Client: An aspartate on a loop stands out among the tyrosines and serines of this site on the copper resistance protein NlpE from Bizionia arctica.

The target sequence is: MLIGILFISCDKNDDEPSDCGCNSETNYTITETDSLIGKIYYRSQNSTYNNLYSIIYKEVQYSNSSTFMIVCNEDFLNNEFEDIKNSGESVEVKFSGDLKSICEKPNGPADISYYRIILTSIERL

My starting nanobody is: EVQLVESGGGVVQPGGSLRLSCAASGSITSNNTRAWYRQAPGKQRELVALITSEGNIESADSVKGRFTISRVNAKDTVYLQMNSLRPEDTALYYCYMVLRRGFRATDYWGQGTLVTVSS

Consultant: That is target Asp111, numbering each chain sequentially, with no antibody scheme. The structures, and every verdict on binding, are computed rather than measured. The nanobody starts out engaging mainly through CDR3, with its Phe103 in a hydrophobic pocket formed by target Tyr28, Ile30, Leu36, Tyr57, Met69, Leu99 and Tyr115. Each candidate is compared with the parent sequence, meaning the best design so far.

Client: Do Y96F, R100V and D107N together hurt binding?

Consultant: Yes, predicted binding falls sharply. In the parent's CDR3, Tyr96 rests against target Asn64, Arg100 hydrogen-bonds to target Asp111 and Ser113, and Asp107 to target Asn64 and Ser65. The candidate cannot be placed reliably, and no single replacement can be blamed.

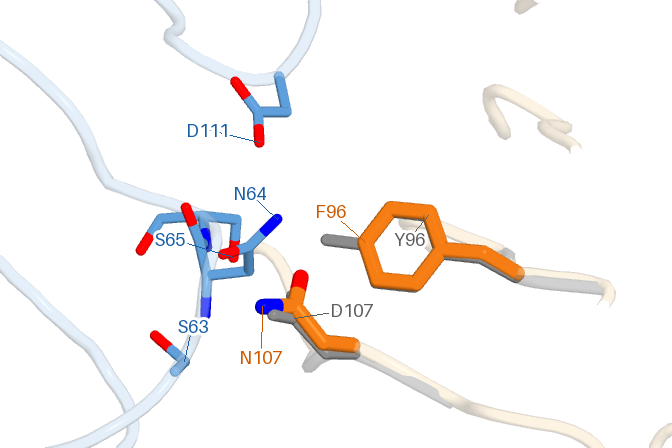
D107N and Y96F are overlaid on the parent's pose near target Ser63, Asn64 and Ser65, with old side chains gray, new ones orange and target residues blue. In every panel, a dashed line is a polar contact in that particular model; the text goes by what most predictions agree on, which may be fewer bonds.

Client: Is binding worse or better with R100L alone?

Consultant: Worse, by prediction. Leucine cannot make arginine's hydrogen bonds to target Asp111 and Ser113, and finds no lasting contact here. The binder shifts, and its Phe103 loses a backbone bond to target Thr67.

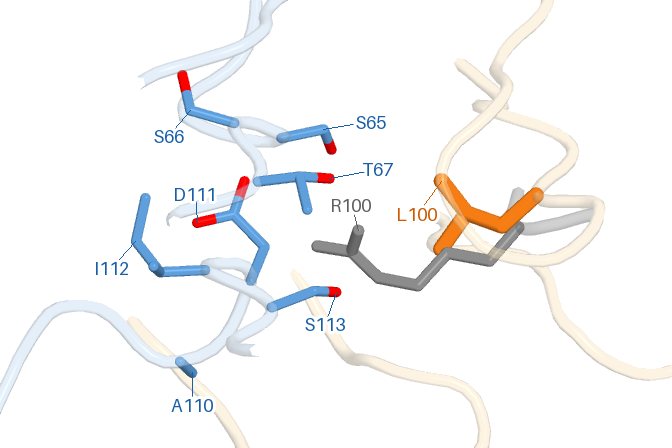
R100L is shown with target Asp111, Ile112 and Ser113.

Client: Assess whether D107K damages binding.

Consultant: It does; modelled binding suffers badly, and no dependable pose emerges. Aspartate accepts hydrogen bonds from the target's loop at Asn64 and Ser65, a role that the longer, positive lysine probably cannot fill.

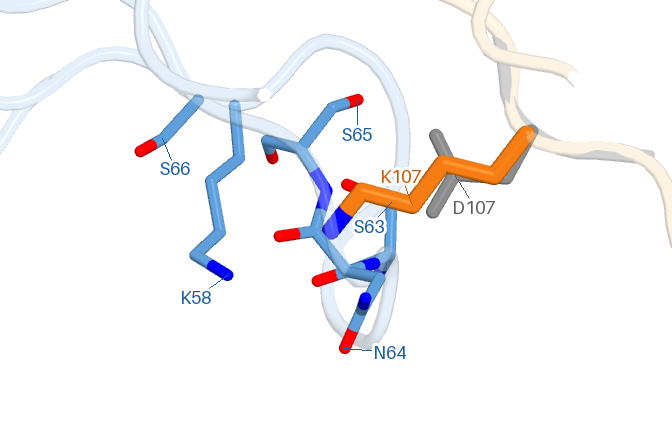
D107K is overlaid on the parent's pose near target Lys58, Asn64 and Ser65.

Client: Do E58R, R104K and D107E hurt binding?

Consultant: Yes, the predicted loss is large. Binder Glu58 in CDR2 only grazes the target, while Arg104 in CDR3 forms a salt bridge with target Glu59. Keeping the charges at 104 and 107 does not save this combination, and without a trustworthy structure the cause stays open.

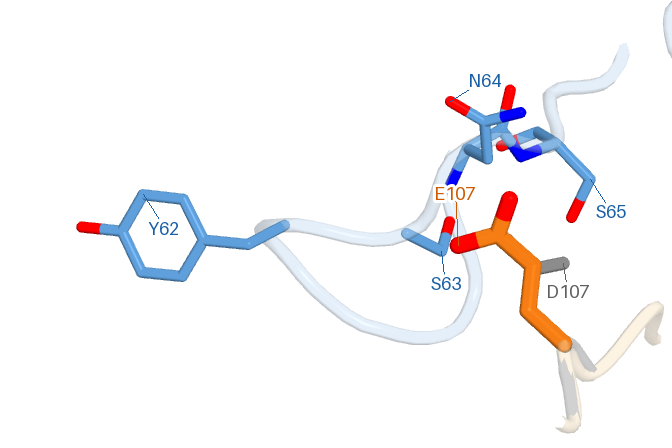
D107E is overlaid on the parent's pose beside target Tyr62 through Ser65.

Client: Is binding worse or better with A105Q?

Consultant: Better, as modelled, so this becomes the parent sequence. The CDR3 alanine only brushes target Glu59 and Ser65. Glutamine reaches far enough to hydrogen-bond with target Thr67 and the Glu59 backbone, and its own backbone also bonds to Glu59. The pose shifts, bringing binder Thr33 onto target Asp111, while binder Asp107 loses contacts with target Ser63 and Asn64.

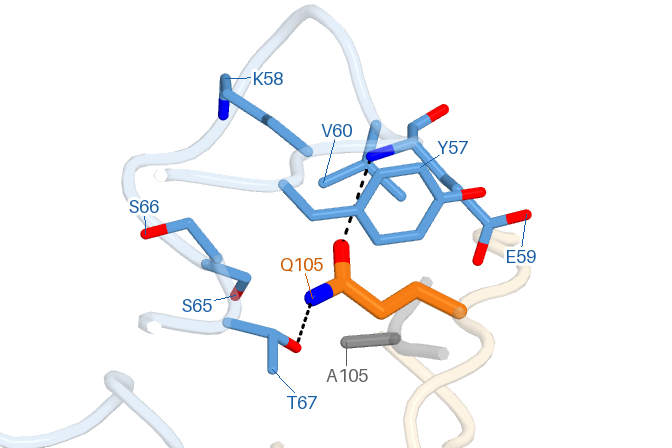
A105Q is shown with target Glu59, Ser65 and Thr67.

Client: Assess whether G102S, R104H and Q105L damage binding.

Consultant: They do; computed binding suffers greatly, leaving the pose uncertain. Leucine lacks glutamine's hydrogen-bonding amide, and mostly neutral histidine is a poor salt-bridge partner for target Glu59. Either could matter, as could the added side chain near target Tyr28 and Tyr115.

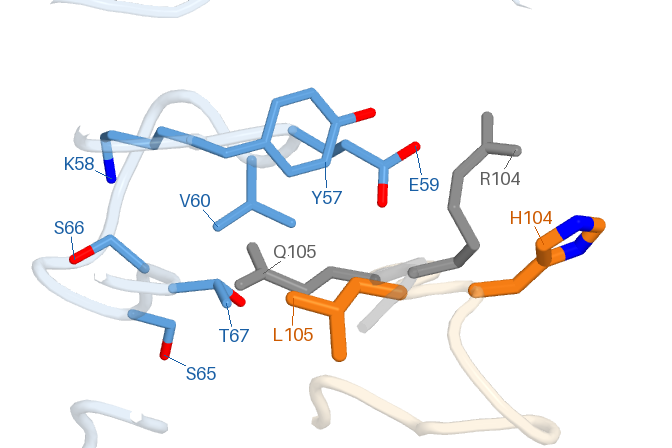
Q105L and R104H are overlaid on the parent's pose near target Glu59 and Thr67.

Client: Do V98Y, G102N and F103M hurt binding?

Consultant: Yes, severely in the prediction. Binder Val98, which lies against target Ser65, grows much larger, position 102 loses glycine's flexibility, and the target's pocket loses its aromatic occupant. With no credible pose, all remain suspects.

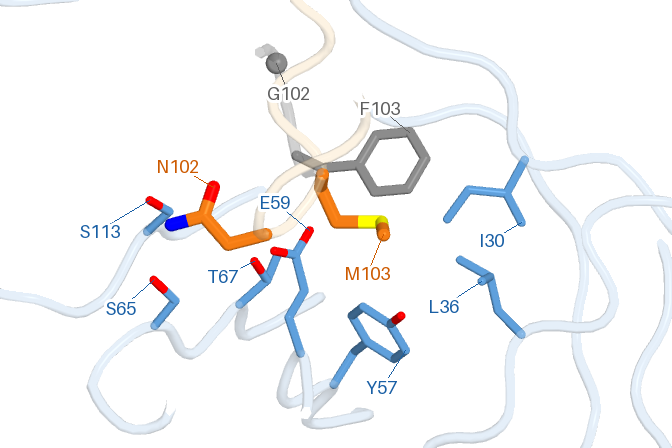
F103M and G102N are shown with target Ile30, Leu36 and Tyr57.

Client: Is binding worse or better with T33I, R100T and F103L?

Consultant: Far worse, as predicted, with no settled placement. In the parent, Thr33 of CDR1 hydrogen-bonds to target Asp111, and binder Arg100 now forms a salt bridge with it. Removing those partners while shrinking the pocket residue may be too much at once.

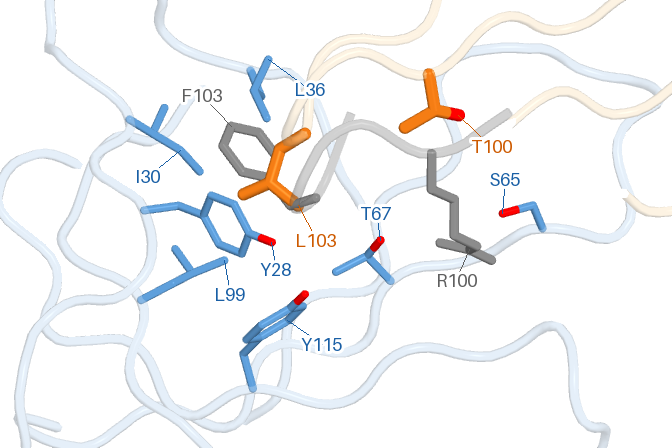
F103L and R100T are shown with target Tyr28, Thr67 and Leu99.

Client: Assess whether T52Y, G102R and D107H damage binding.

Consultant: They do; expected binding drops steeply. Binder Thr52 in CDR2 sits against target Ala110 and Asp111, and binder Asp107 now against target Val60. Every replacement adds bulk, so crowding is plausible, but the model is too uncertain to show it.

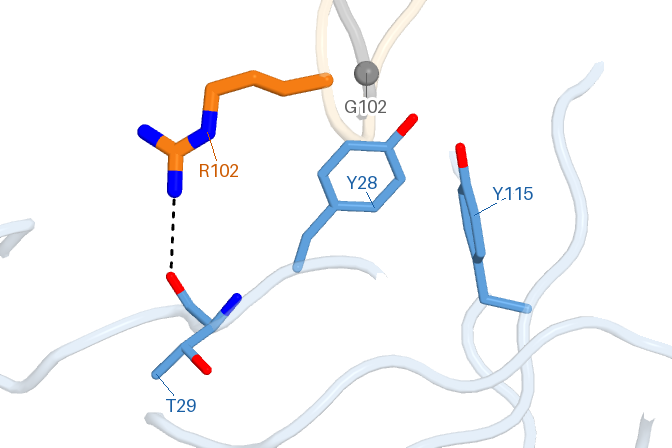
G102R is shown with target Tyr28, Thr29 and Tyr115.

Client: Do V98T, F103Y and D107T hurt binding?

Consultant: Yes, predicted binding is much poorer. They put a hydroxyl beside target Ser65, add another to the ring in the pocket, and remove the charge beside target Val60. No reliable complex results, and their effects cannot be separated.

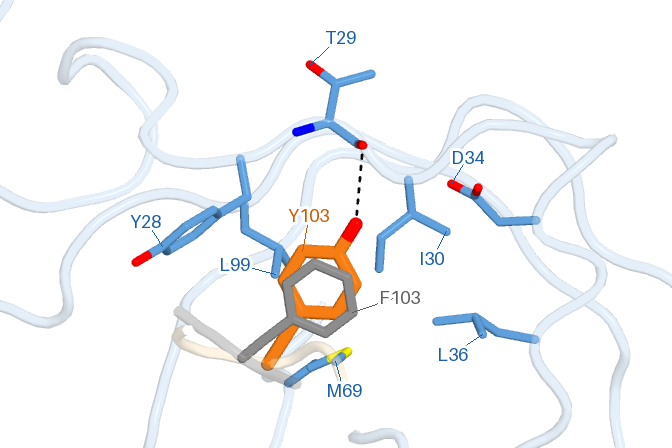
F103Y is shown with target Tyr28, Ile30, Leu36 and Met69.

Client: Is binding worse or better with Y96N, R100Y and F103T?

Consultant: Much worse in the model, which cannot place the binder with confidence. Its Tyr96, now against target Ser63, shrinks, and the salt bridge to target Asp111 becomes impossible. Threonine is also probably too small and polar for the pocket.

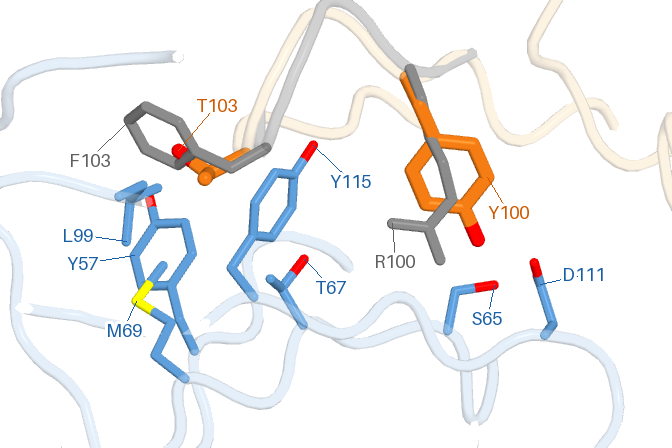
F103T and R100Y are overlaid on the parent's pose near target Met69, Leu99 and Asp111.

Client: Assess whether Y96N alone damages binding.

Consultant: It doesn't; predicted binding improves greatly, and the replacement joins the parent sequence. Asparagine only skims target Ser63, where tyrosine sat snugly. Binder Tyr37, in the framework, moves its hydrogen bond from the backbone of target Tyr62 to that of Asn64, and binder Phe103 loses touch with target Tyr57 and Met69. These contacts don't explain the gain, but a losing combination can evidently hide a useful replacement.

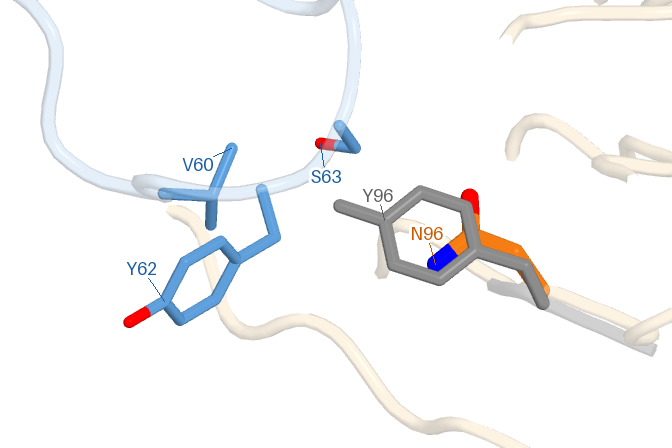
Y96N is shown with target Val60, Tyr62 and Ser63.

Client: Does T52S hurt binding?

Consultant: Yes, computed binding weakens. Without threonine's methyl group, the residue no longer holds against target Ala110 and Asp111. Binder Thr33 also lets go of Asp111, and binder Glu58 brings a like charge close to it. The methyl may help seat this target loop.

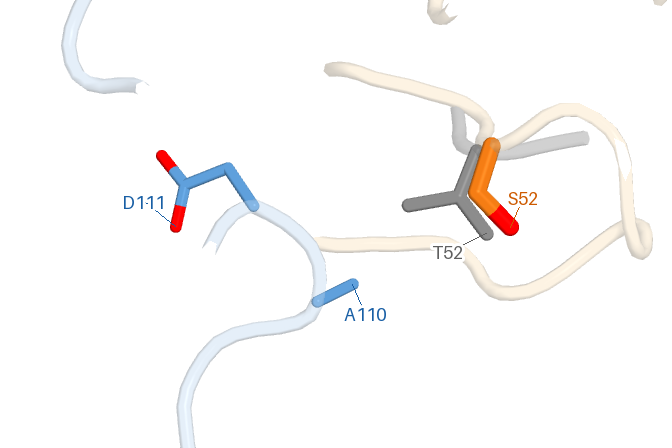
T52S is shown with target Ala110 and Asp111.

Client: Is binding worse or better with E54S, R100L and F103Y?

Consultant: Better, by prediction, and all three enter the parent sequence. Binder Leu100 trades arginine's polar bonds for packing against target Asp111, Ile112 and Ser113. Binder Tyr103 regains target Tyr57 and Met69, plus the backbone bond to Thr67. In CDR2, Ser54 hardly meets the target, but neighbouring Ser53 now hydrogen-bonds to target Asp111, perhaps helped by removal of the nearby negative charge. No replacement earns sole credit, and since R100L alone fares worse in the starting design, context seems to matter.

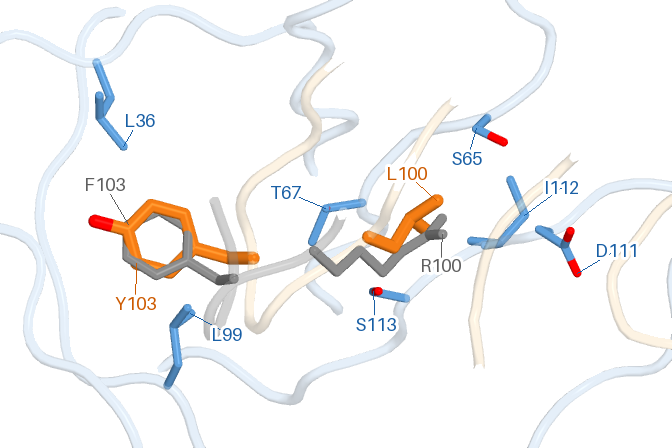
F103Y and R100L are shown with target Leu36, Thr67, Ile112 and Ser113.

Client: Assess whether S53R, Y103F and Q105K damage binding.

Consultant: They do; modelled binding suffers heavily and the pose shifts. Binder Arg53 loses serine's bonds to target Asp111 despite its opposite charge. Binder Phe103 gives up target Tyr57 and Thr67, while the Lys105 side chain turns toward target Ser65, Ser66, Asp111 and Ser113. Those new bonds apparently don't compensate.

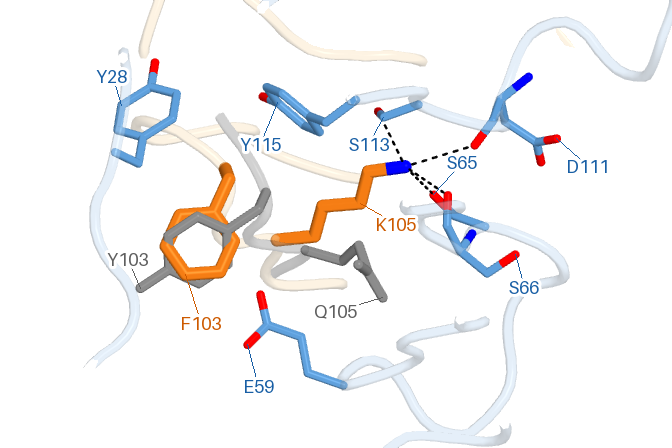
Y103F and Q105K are shown with target Tyr28, Glu59, Ser65 and Asp111.

Client: Does Q105N hurt binding?

Consultant: Yes, the predicted drop is large, with no convincing pose. The parent's glutamine bonds to target Thr67 and the backbones of Tyr57 and Glu59. Asparagine has the same amide but is one carbon shorter, so it probably cannot span them.

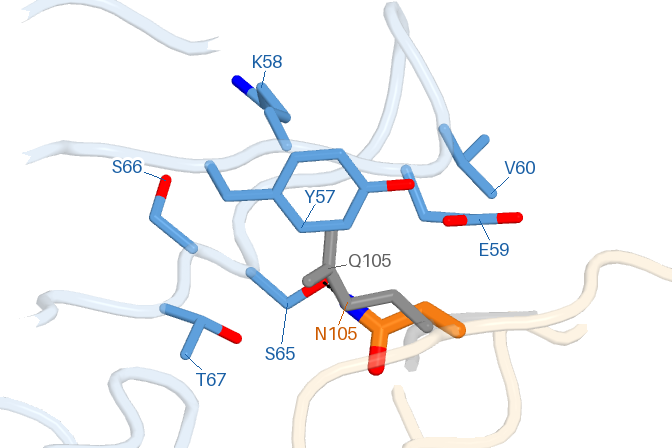
Q105N is shown with target Tyr57, Glu59 and Thr67.

Client: Is binding worse or better with L100Y?

Consultant: Worse, as computed. Tyrosine adds hydrogen bonds to the backbones of target Ser66 and Asp111, but gives up leucine's packing against Asp111 and Ile112. Binder Gly102 also loses its backbone bond to target Ser113, suggesting that the ring disturbs the loop's fit.

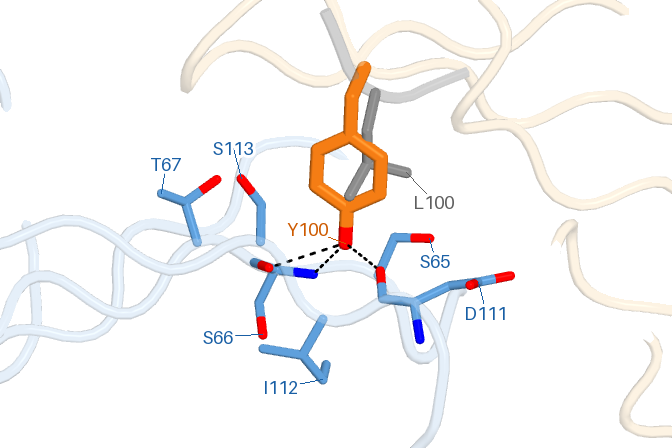
L100Y is shown with target Ser66, Asp111, Ile112 and Ser113.

Client: Assess whether Q105S damages binding.

Consultant: It does; predicted binding is far weaker. Serine keeps only its backbone bond to target Glu59, and binder Leu100 comes away from target Asp111, Ile112 and Ser113. Again, polarity without reach seems insufficient.

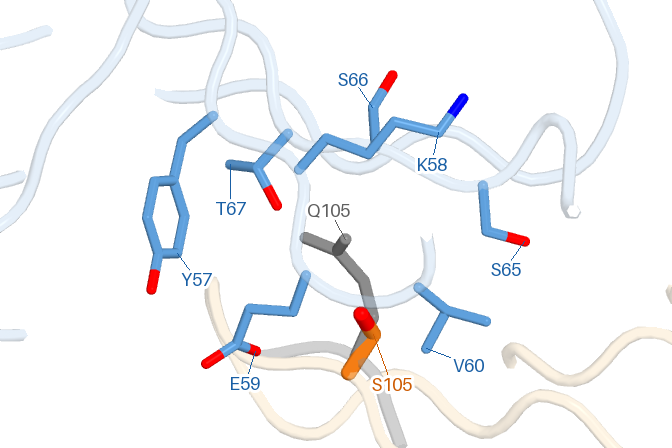
Q105S is shown with target Tyr57, Glu59 and Thr67.

Client: Which design comes out best overall?

Consultant: The one carrying E54S, Y96N, R100L, F103Y and A105Q, predicted to bind far better than the start, with a confidently modelled interface.

Its sequence is: EVQLVESGGGVVQPGGSLRLSCAASGSITSNNTRAWYRQAPGKQRELVALITSSGNIESADSVKGRFTISRVNAKDTVYLQMNSLRPEDTALYYCNMVLLRGYRQTDYWGQGTLVTVSS

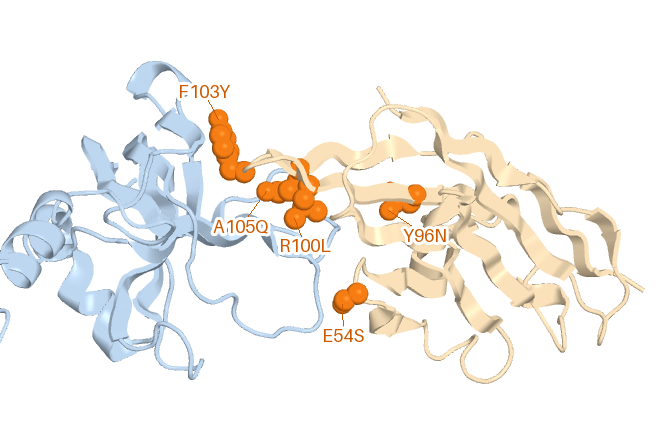
The whole final complex shows the target in pale blue and the binder in pale orange, with side chains that differ from the start as orange spheres.

Client: What does this target want from a binder?

Consultant: The predictions favor a CDR3 with an aromatic ring at 103 in the hydrophobic pocket, tyrosine in the best design, and glutamine at 105 reaching target Tyr57, Glu59 and Thr67. They prefer asparagine to tyrosine at binder position 96, which ends up hydrogen-bonding to target Tyr62, as do binder Asp107 and Trp109. Binder Arg104 pairs with target Glu59, and the binder's Gly102 backbone bonds to target Ser113 and Tyr115.

Around target Asp111, they favor small hydroxyl-bearing binder residues, namely Thr33, Thr52 and Ser53, with Leu100 alongside, though that leucine succeeds only in the company of other replacements.

They argue against shortening binder Gln105, trimming Thr52 to serine, or placing lysine at 107 or tyrosine at 100. Non-aromatic residues at 103 and replacements at 102 or 104 fare badly too, but appear only in combinations, so those warnings are less certain.